Engineer: The target is a peptidase M15C domain-containing protein from Pseudomonadota, possibly just one domain of it. Its site is largely helical, with adjoining loops, and the binder is a nanobody.

The target sequence is MLNEIEDIRFTARSEENLAGVHPDLVRVIRLALRYSLVPFSVSEGLRSMARQREMLRAGKSQTLRSRHLTGHAVDVVAMPAGVVSWEWDYYAQIAVAVRRAARECGVGVEWGGEWKTLKDGPHFQLSFRDYPA

The starting binder is EVQLLESGGGEVQPGGSLRLSCAASGFTFSQSDMSWYRQAPGKQREWVSVIFDDGSTYYAESVKGRFTISRDNAKNTLYLQMSSLRAEDTAVYYCAKFTLTENPHKRIYWGQGTLVTVKP

Here is the predicted structure of the unmutated complex.
Amino acid sequence: MLNEIEDIRFTARSEENLAGVHPDLVRVIRLALRYSLVPFSVSEGLRSMARQREMLRAGKSQTLRSRHLTGHAVDVVAMPAGVVSWEWDYYAQIAVAVRRAARECGVGVEWGGEWKTLKDGPHFQLSFRDYPA
Amino acid sequence: EVQLLESGGGEVQPGGSLRLSCAASGFTFSQSDMSWYRQAPGKQREWVSVIFDDGSTYYAESVKGRFTISRDNAKNTLYLQMSSLRAEDTAVYYCAKFTLTENPHKRIYWGQGTLVTVKP
């Protein structure tokens, strides 16, 4: 039985993490939250260059050219039954909701879980085709 | 009115194969994303796979490489080809369609389900 979820909104923390994110991506992610059967929060949006260098040094990133640096990306965290989970299947289901929302909004969004190398299930970004640089 | 009717379930030995079908009506099938879910006795209903209107697919990790979701838009039919079946695949399988509405609620339409039993 699928539960109907009325008036789903992000927490204050997730809204803070959307600050500085491209408006088109914010619109998509907010709509995806309403569409998703798996609850999720936004764990990161706009990232500083200082933070990006720290991630590169710690081995958590492979580049200084992250789409987070320009507000073109967000990371999410799956929250099934209110509990953080890193299980792939939740991120695939969130990605279905994001894809539906992006289609509705007319916005090109890429999912990190579809990357051929260094898959990143939490990661969503505006497509380079529609949002270069 | 959305209608979804699953068929093709049955009993099978471990390692066996089954093909499930879902006949759909009451909506524009070719423009819809279609999903399979399953519910084992005593467990919550869980997602199995989705196929999008453009034919691309995602799979749950537990079935990836063993199950293939497909669609025939001319026949308004969704399929799930299951192979290398295991005891843990025993469940009622449901065809599902997600519908977006203007109100804040979302709706999933479910079929009646078809039982797949993999003998121990």

How do they meet?

Analyst: Numbering sequentially along each chain, binder Phe52 and Tyr58 in CDR2 rest against target Val96, while binder aspartates pair with target Arg99, Arg100 and Arg103. CDR3 lies over target Tyr35 and Leu37. The structures and every shift in binding are computed, with no measurement to confirm them. Each variant is compared with the reference, the best design so far.

Engineer: Tell me plainly whether Asp54→Glu/Arg107→Gly helps or harms binding.

Analyst: It harms predicted binding greatly. Binder Asp54 forms a salt bridge with target Arg99, and binder Arg107 has no stable partner. The variant cannot be placed reliably, so the cause stays unclear.

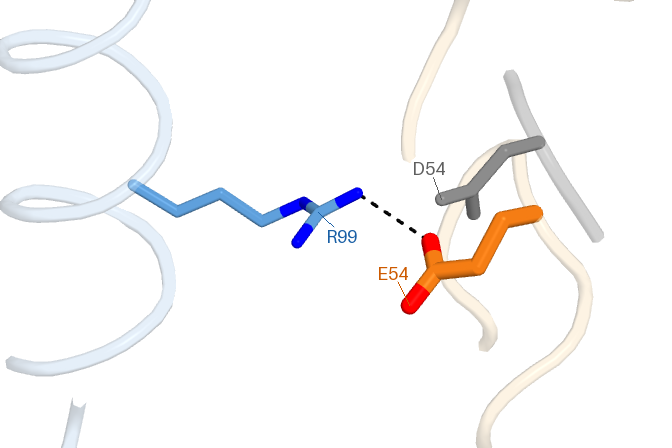
Asp54→Glu beside target Arg99, with the old side chain gray, the new one orange and the target blue. Only one of the repeated predictions is pictured each time, with dashes for its possible hydrogen bonds; the text goes by what most predictions agree on, which may be fewer bonds.

Engineer: What happens to binding with Ser56→Thr/Pro104→Arg?

Analyst: Predicted binding improves, and this becomes the reference. Binder Thr56 keeps serine's hydrogen bond to target Arg99 and adds packing, plausibly through its extra methyl. In CDR3, Pro104 only grazes target Ile5, whereas arginine lies against target Arg34 despite their like charges. Either swap could supply the gain.

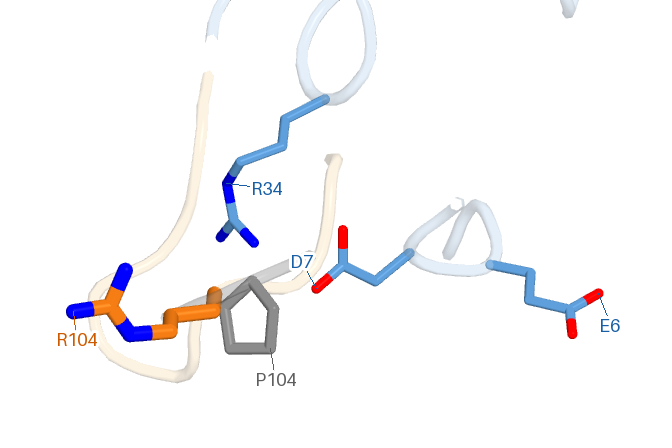
Pro104→Arg near target Glu6, Asp7 and Arg34.

Engineer: What does Phe52→Leu/Arg104→Glu do to binding?

Analyst: It weakens predicted binding, although binder Glu104 turns the like-charge pairing with target Arg34 into a salt bridge. Leucine still meets target Val96 and Arg99, but binder Val50 and Tyr58 lose target Val96 and Ala95, respectively. Looser CDR2 packing may outweigh the better charge match.

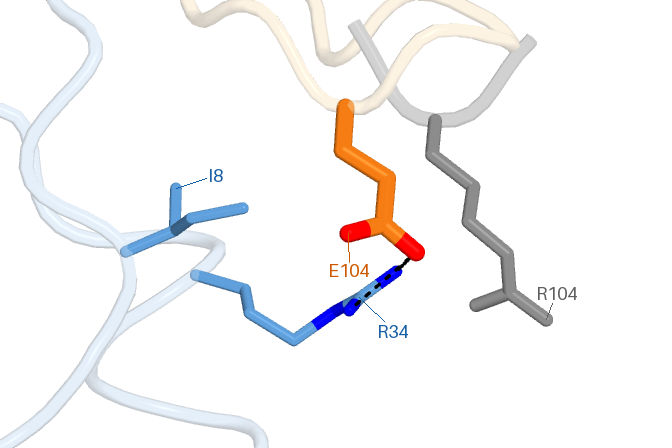
Arg104→Glu with target Ile8 and Arg34.

Engineer: Does Arg104→Gly/Lys106→Arg help or harm?

Analyst: It helps, by prediction, and both swaps join Thr56 in the reference. Binder Gly104 hydrogen-bonds to target Arg34 through its backbone, with no charge repulsion. Binder Lys106 already touches target Ile5 and Tyr35 and bonds to the backbone of target Arg34 and Ser36. Arginine trades the Arg34 bond for one to target Leu2, pairs backbones with Ile5 and extends its packing to target Arg34 and Leu37. Glycine's flexibility may help the loop settle, though the swaps' contributions cannot be separated.

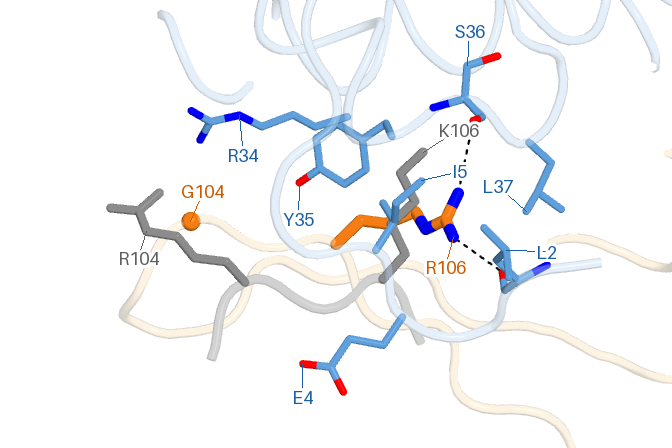
Arg104→Gly/Lys106→Arg among target Leu2, Ile5 and Arg34 through Leu37.

Engineer: What happens when the binder carries Asp53→Glu/Leu100→Arg?

Analyst: Modelled binding deteriorates sharply, and no dependable pose emerges. In the reference, Asp53 pairs with target Arg103, and binder Leu100 sits against target Leu31 and Tyr35. A charge probably suits that hydrophobic patch poorly, though the longer acid may contribute.

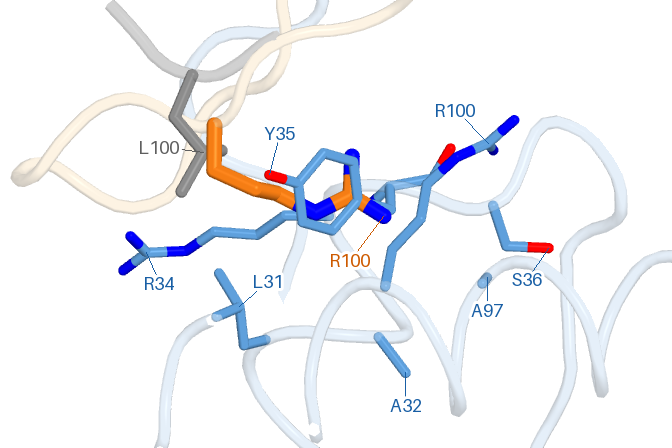
Leu100→Arg overlaid on the reference pose, near target Leu31 and Tyr35.

Engineer: What does Tyr58→His/His105→Arg do?

Analyst: It greatly weakens predicted binding. Binder Tyr58 spans target Ala95, Val96, Trp111 and Glu114. The smaller histidine retains only Glu114, including the hydrogen bond, suggesting that bond alone is insufficient. Binder residue 105 also moves from target Glu6 to Ile5.

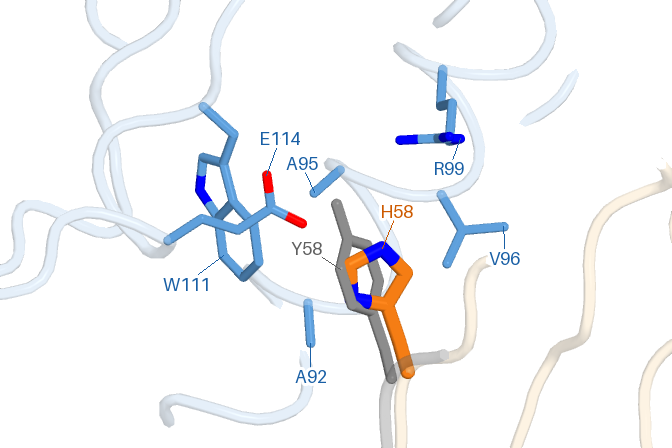
Tyr58→His facing target Ala95, Val96, Trp111 and Glu114.

Engineer: Is Tyr58→Phe/Gly104→Ala a help or a harm?

Analyst: A large predicted harm. Phenylalanine preserves the ring's packing but lacks the hydroxyl that bonds to target Glu114. Alanine loses the backbone bond to target Arg34, and binder Arg106 loses its backbone pairing with target Ile5. Lost hydrogen bonds in either loop could be responsible.

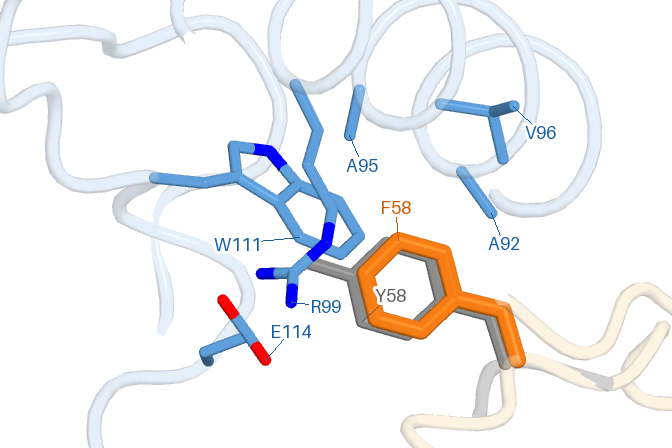
Tyr58→Phe facing target Ala95, Val96, Trp111 and Glu114.

Engineer: How does binding respond to Thr99→Ser/Arg107→Gly?

Analyst: It is expected to deteriorate. Binder Arg107 rests on target Glu4 in this reference, and glycine merely brushes that stretch. Binder residue 99 hardly reaches target Tyr35 either way, but its neighbours Phe98 and Leu100 lose target Tyr35 and Leu31, respectively, hinting at altered loop support.

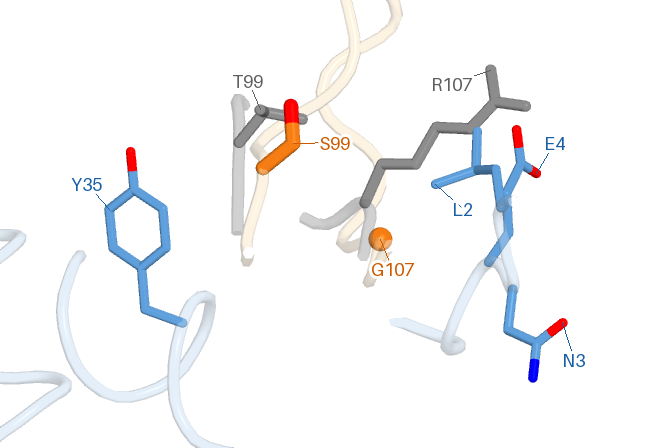
Thr99→Ser/Arg107→Gly near target Leu2, Asn3, Glu4 and Tyr35.

Engineer: What does Asp33→Tyr/Tyr58→Arg do to binding?

Analyst: It weakens predicted binding severely, leaving no trustworthy pose. The swaps remove the CDR1 acid that pairs with target Arg100 and the ring that covers target Val96 and Trp111. Either loss might suffice.

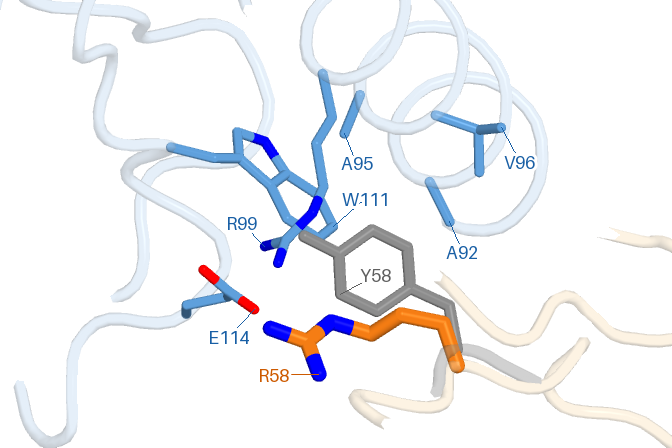
Tyr58→Arg overlaid on the reference pose, near target Val96, Trp111 and Glu114.

Engineer: Tell me whether Leu100→Glu/Gly104→Asp helps or harms.

Analyst: It harms computed binding greatly, and the binder's placement is uncertain. Glutamate puts a charge where leucine meets target Leu31 and Tyr35. Aspartate may restrict the backbone that bonds to target Arg34, however attractive its charge looks.

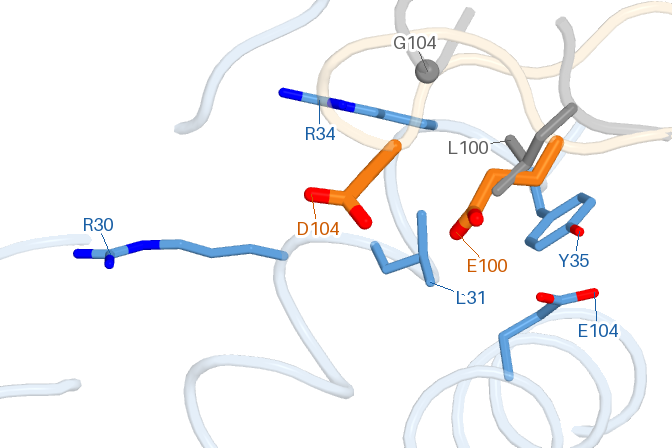
Leu100→Glu/Gly104→Asp overlaid on the reference pose, near target Leu31, Arg34 and Tyr35.

Engineer: What happens with Leu100→Pro/His105→Tyr?

Analyst: Predicted binding falls steeply. Proline keeps target Tyr35 but loses Leu31, while tyrosine leaves target Glu6 for Ile5, Asp7 and Arg34. Binder Arg106 gains a salt bridge to target Glu6 but loses its backbone pairing with Ile5, so CDR3 may be rearranging unfavorably.

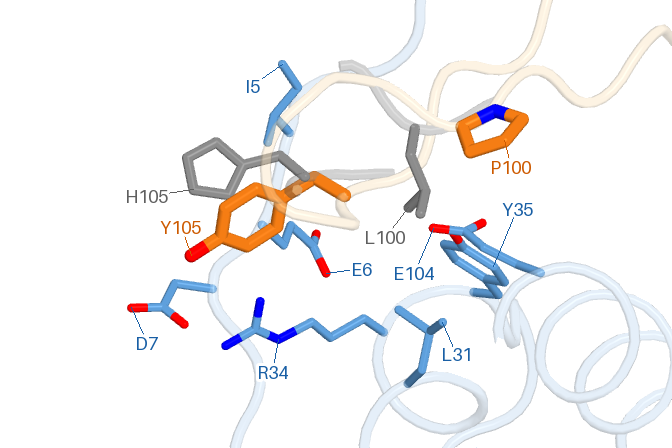
Leu100→Pro/His105→Tyr among target Ile5, Asp7, Leu31, Arg34 and Tyr35.

Engineer: What is the effect of Gln31→Ser/Phe52→Tyr?

Analyst: Much weaker predicted binding, without a credible pose. Binder Gln31 bonds to target Arg103 through its backbone, which serine could also do. That casts suspicion on adding a hydroxyl where Phe52 meets target Val96 and Arg99, but this is only inference.

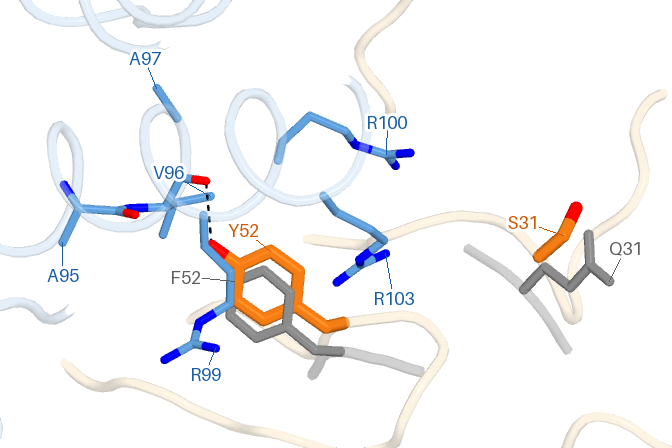
Gln31→Ser/Phe52→Tyr near target Val96, Arg99 and Arg103.

Engineer: Does Asp33→His/Thr56→Ala help or harm?

Analyst: It does heavy harm in the predictions. Histidine gives up the salt bridge to target Arg100, and alanine loses the hydrogen bond and packing with target Arg99. The binder shifts, its Asp54 now pairing with Arg100, which suggests the replaced polar groups help align it.

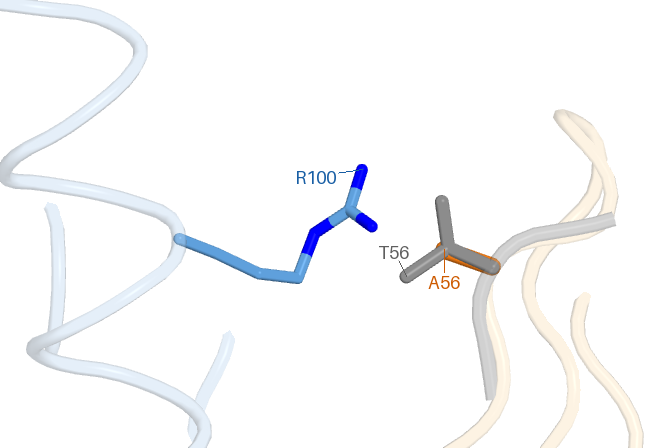
Thr56→Ala near target Arg100, with the old binder laid onto the new pose.

Engineer: What happens to binding with Phe52→Asp/Tyr58→Trp?

Analyst: Modelled binding deteriorates greatly. Aspartate exchanges aromatic packing for salt bridges to target Arg99 and Arg103. The bulkier tryptophan touches target Val96 and Arg99 but loses Ala95, Trp111 and Glu114. New charge pairs apparently cannot replace the original rings' fit.

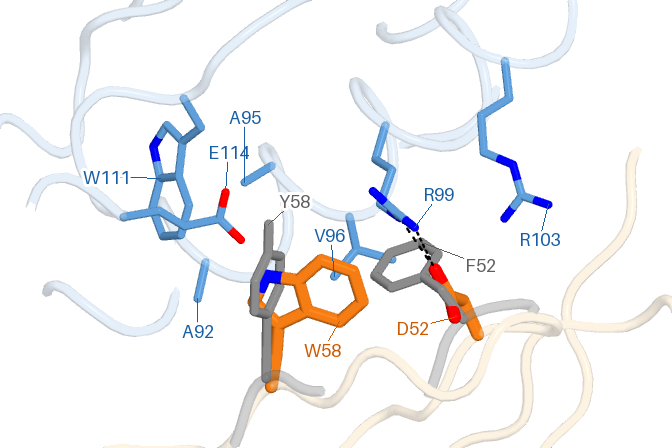
Phe52→Asp/Tyr58→Trp among target Val96, Arg99, Arg103, Trp111 and Glu114.

Engineer: What does Arg106→Phe/Ile108→Leu do?

Analyst: It weakens predicted binding drastically. Phenylalanine still lies on target Tyr35 and Leu37, but the bonds to the backbone of target Leu2, Ile5 and Ser36 disappear. Leucine loses isoleucine's backbone pairing with target Asn3 and scarcely reaches Leu37. Together they seem to loosen CDR3 from the target's N-terminus.

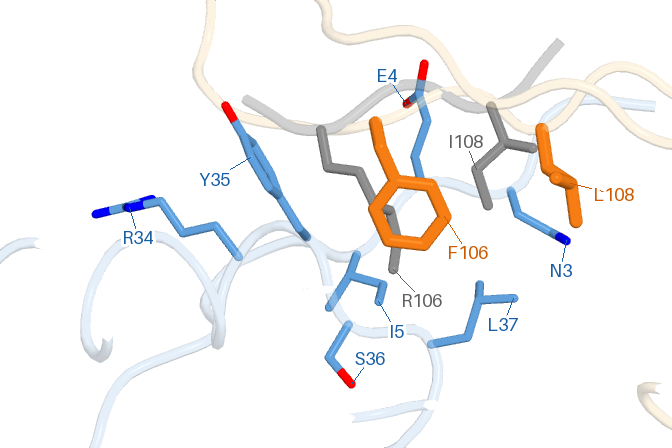
Arg106→Phe/Ile108→Leu beside target Asn3, Ile5, Tyr35 and Leu37.

Engineer: Plainly, does Asp53→Arg/Arg106→Leu help or harm?

Analyst: Neither, really: predicted binding holds about level, and the reference stays. Binder Arg53 replaces the salt bridge to target Arg103 with packing between like charges. Leucine loses the bonds to target Leu2 and Ser36 but keeps the backbone pairing with Ile5. Binder Asp33 picks up a salt bridge to Arg103, which may compensate.

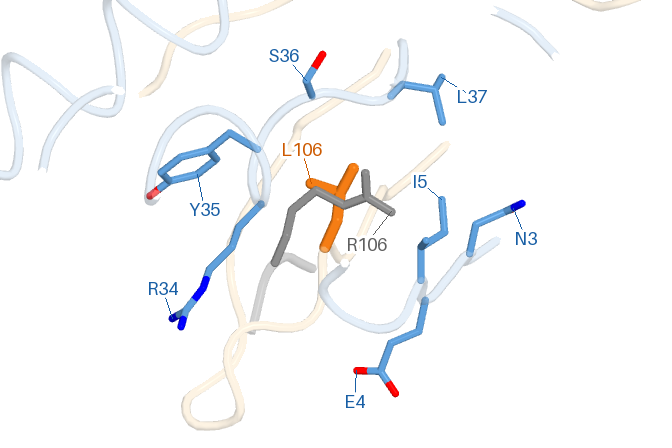
Arg106→Leu beside target Ile5, Tyr35 and Ser36.

Engineer: What happens when the binder carries Phe52→Ile/Gly104→Tyr?

Analyst: Predicted binding drops sharply. Isoleucine still touches target Val96 and Arg99, but binder Tyr58 loses target Ala95, as it does in the Leu52 variant. Binder Tyr104 leans on target Arg34 without glycine's backbone bond. Either change could matter.

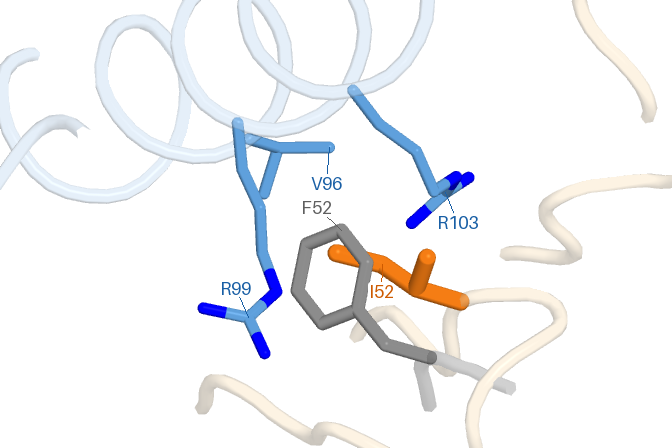
Phe52→Ile with target Val96, Arg99 and Arg103.

Engineer: Which design comes out best overall?

Analyst: The one carrying Ser56→Thr/Pro104→Gly/Lys106→Arg. It is predicted to bind far better than the start, with a confidently modelled interface.

Its sequence is EVQLLESGGGEVQPGGSLRLSCAASGFTFSQSDMSWYRQAPGKQREWVSVIFDDGTTYYAESVKGRFTISRDNAKNTLYLQMSSLRAEDTAVYYCAKFTLTENGHRRIYWGQGTLVTVKP

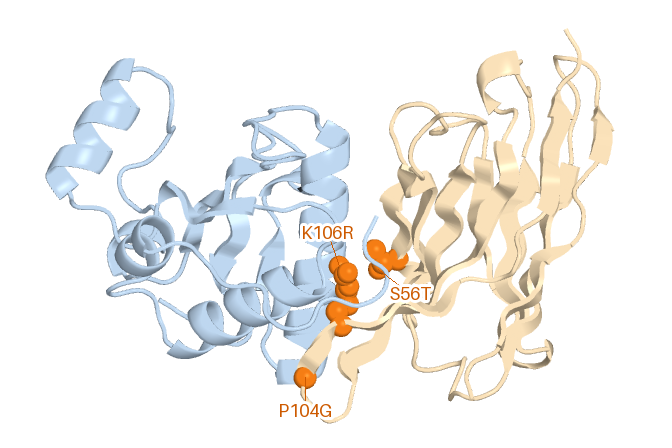
The whole final complex, target pale blue and binder pale orange, with side chains that differ from the start as orange spheres.

Engineer: What does this target want from a binder?

Analyst: The swaps come in pairs, so single-position preferences are inferences. Around target Val96, the predictions favor binder Phe52 and Tyr58, the latter offering both a ring for packing and a hydroxyl for target Glu114. They favor acids at binder 33 and 54, facing target Arg100 and Arg99, and a small hydroxyl-bearing threonine at binder 56.

In CDR3, they favor hydrophobic Leu100 against target Leu31 and Tyr35, flexible Gly104 beside target Arg34, and binder Arg106 and Ile108 pairing backbones with target Ile5 and Asn3. Binder positions 53 and 106 show some latitude, at least when changed together to arginine and leucine.

The predictions argue against charge or proline at binder 100, reshaping the CDR2 rings, and giving up snug packing or backbone hydrogen bonds for an extra salt bridge.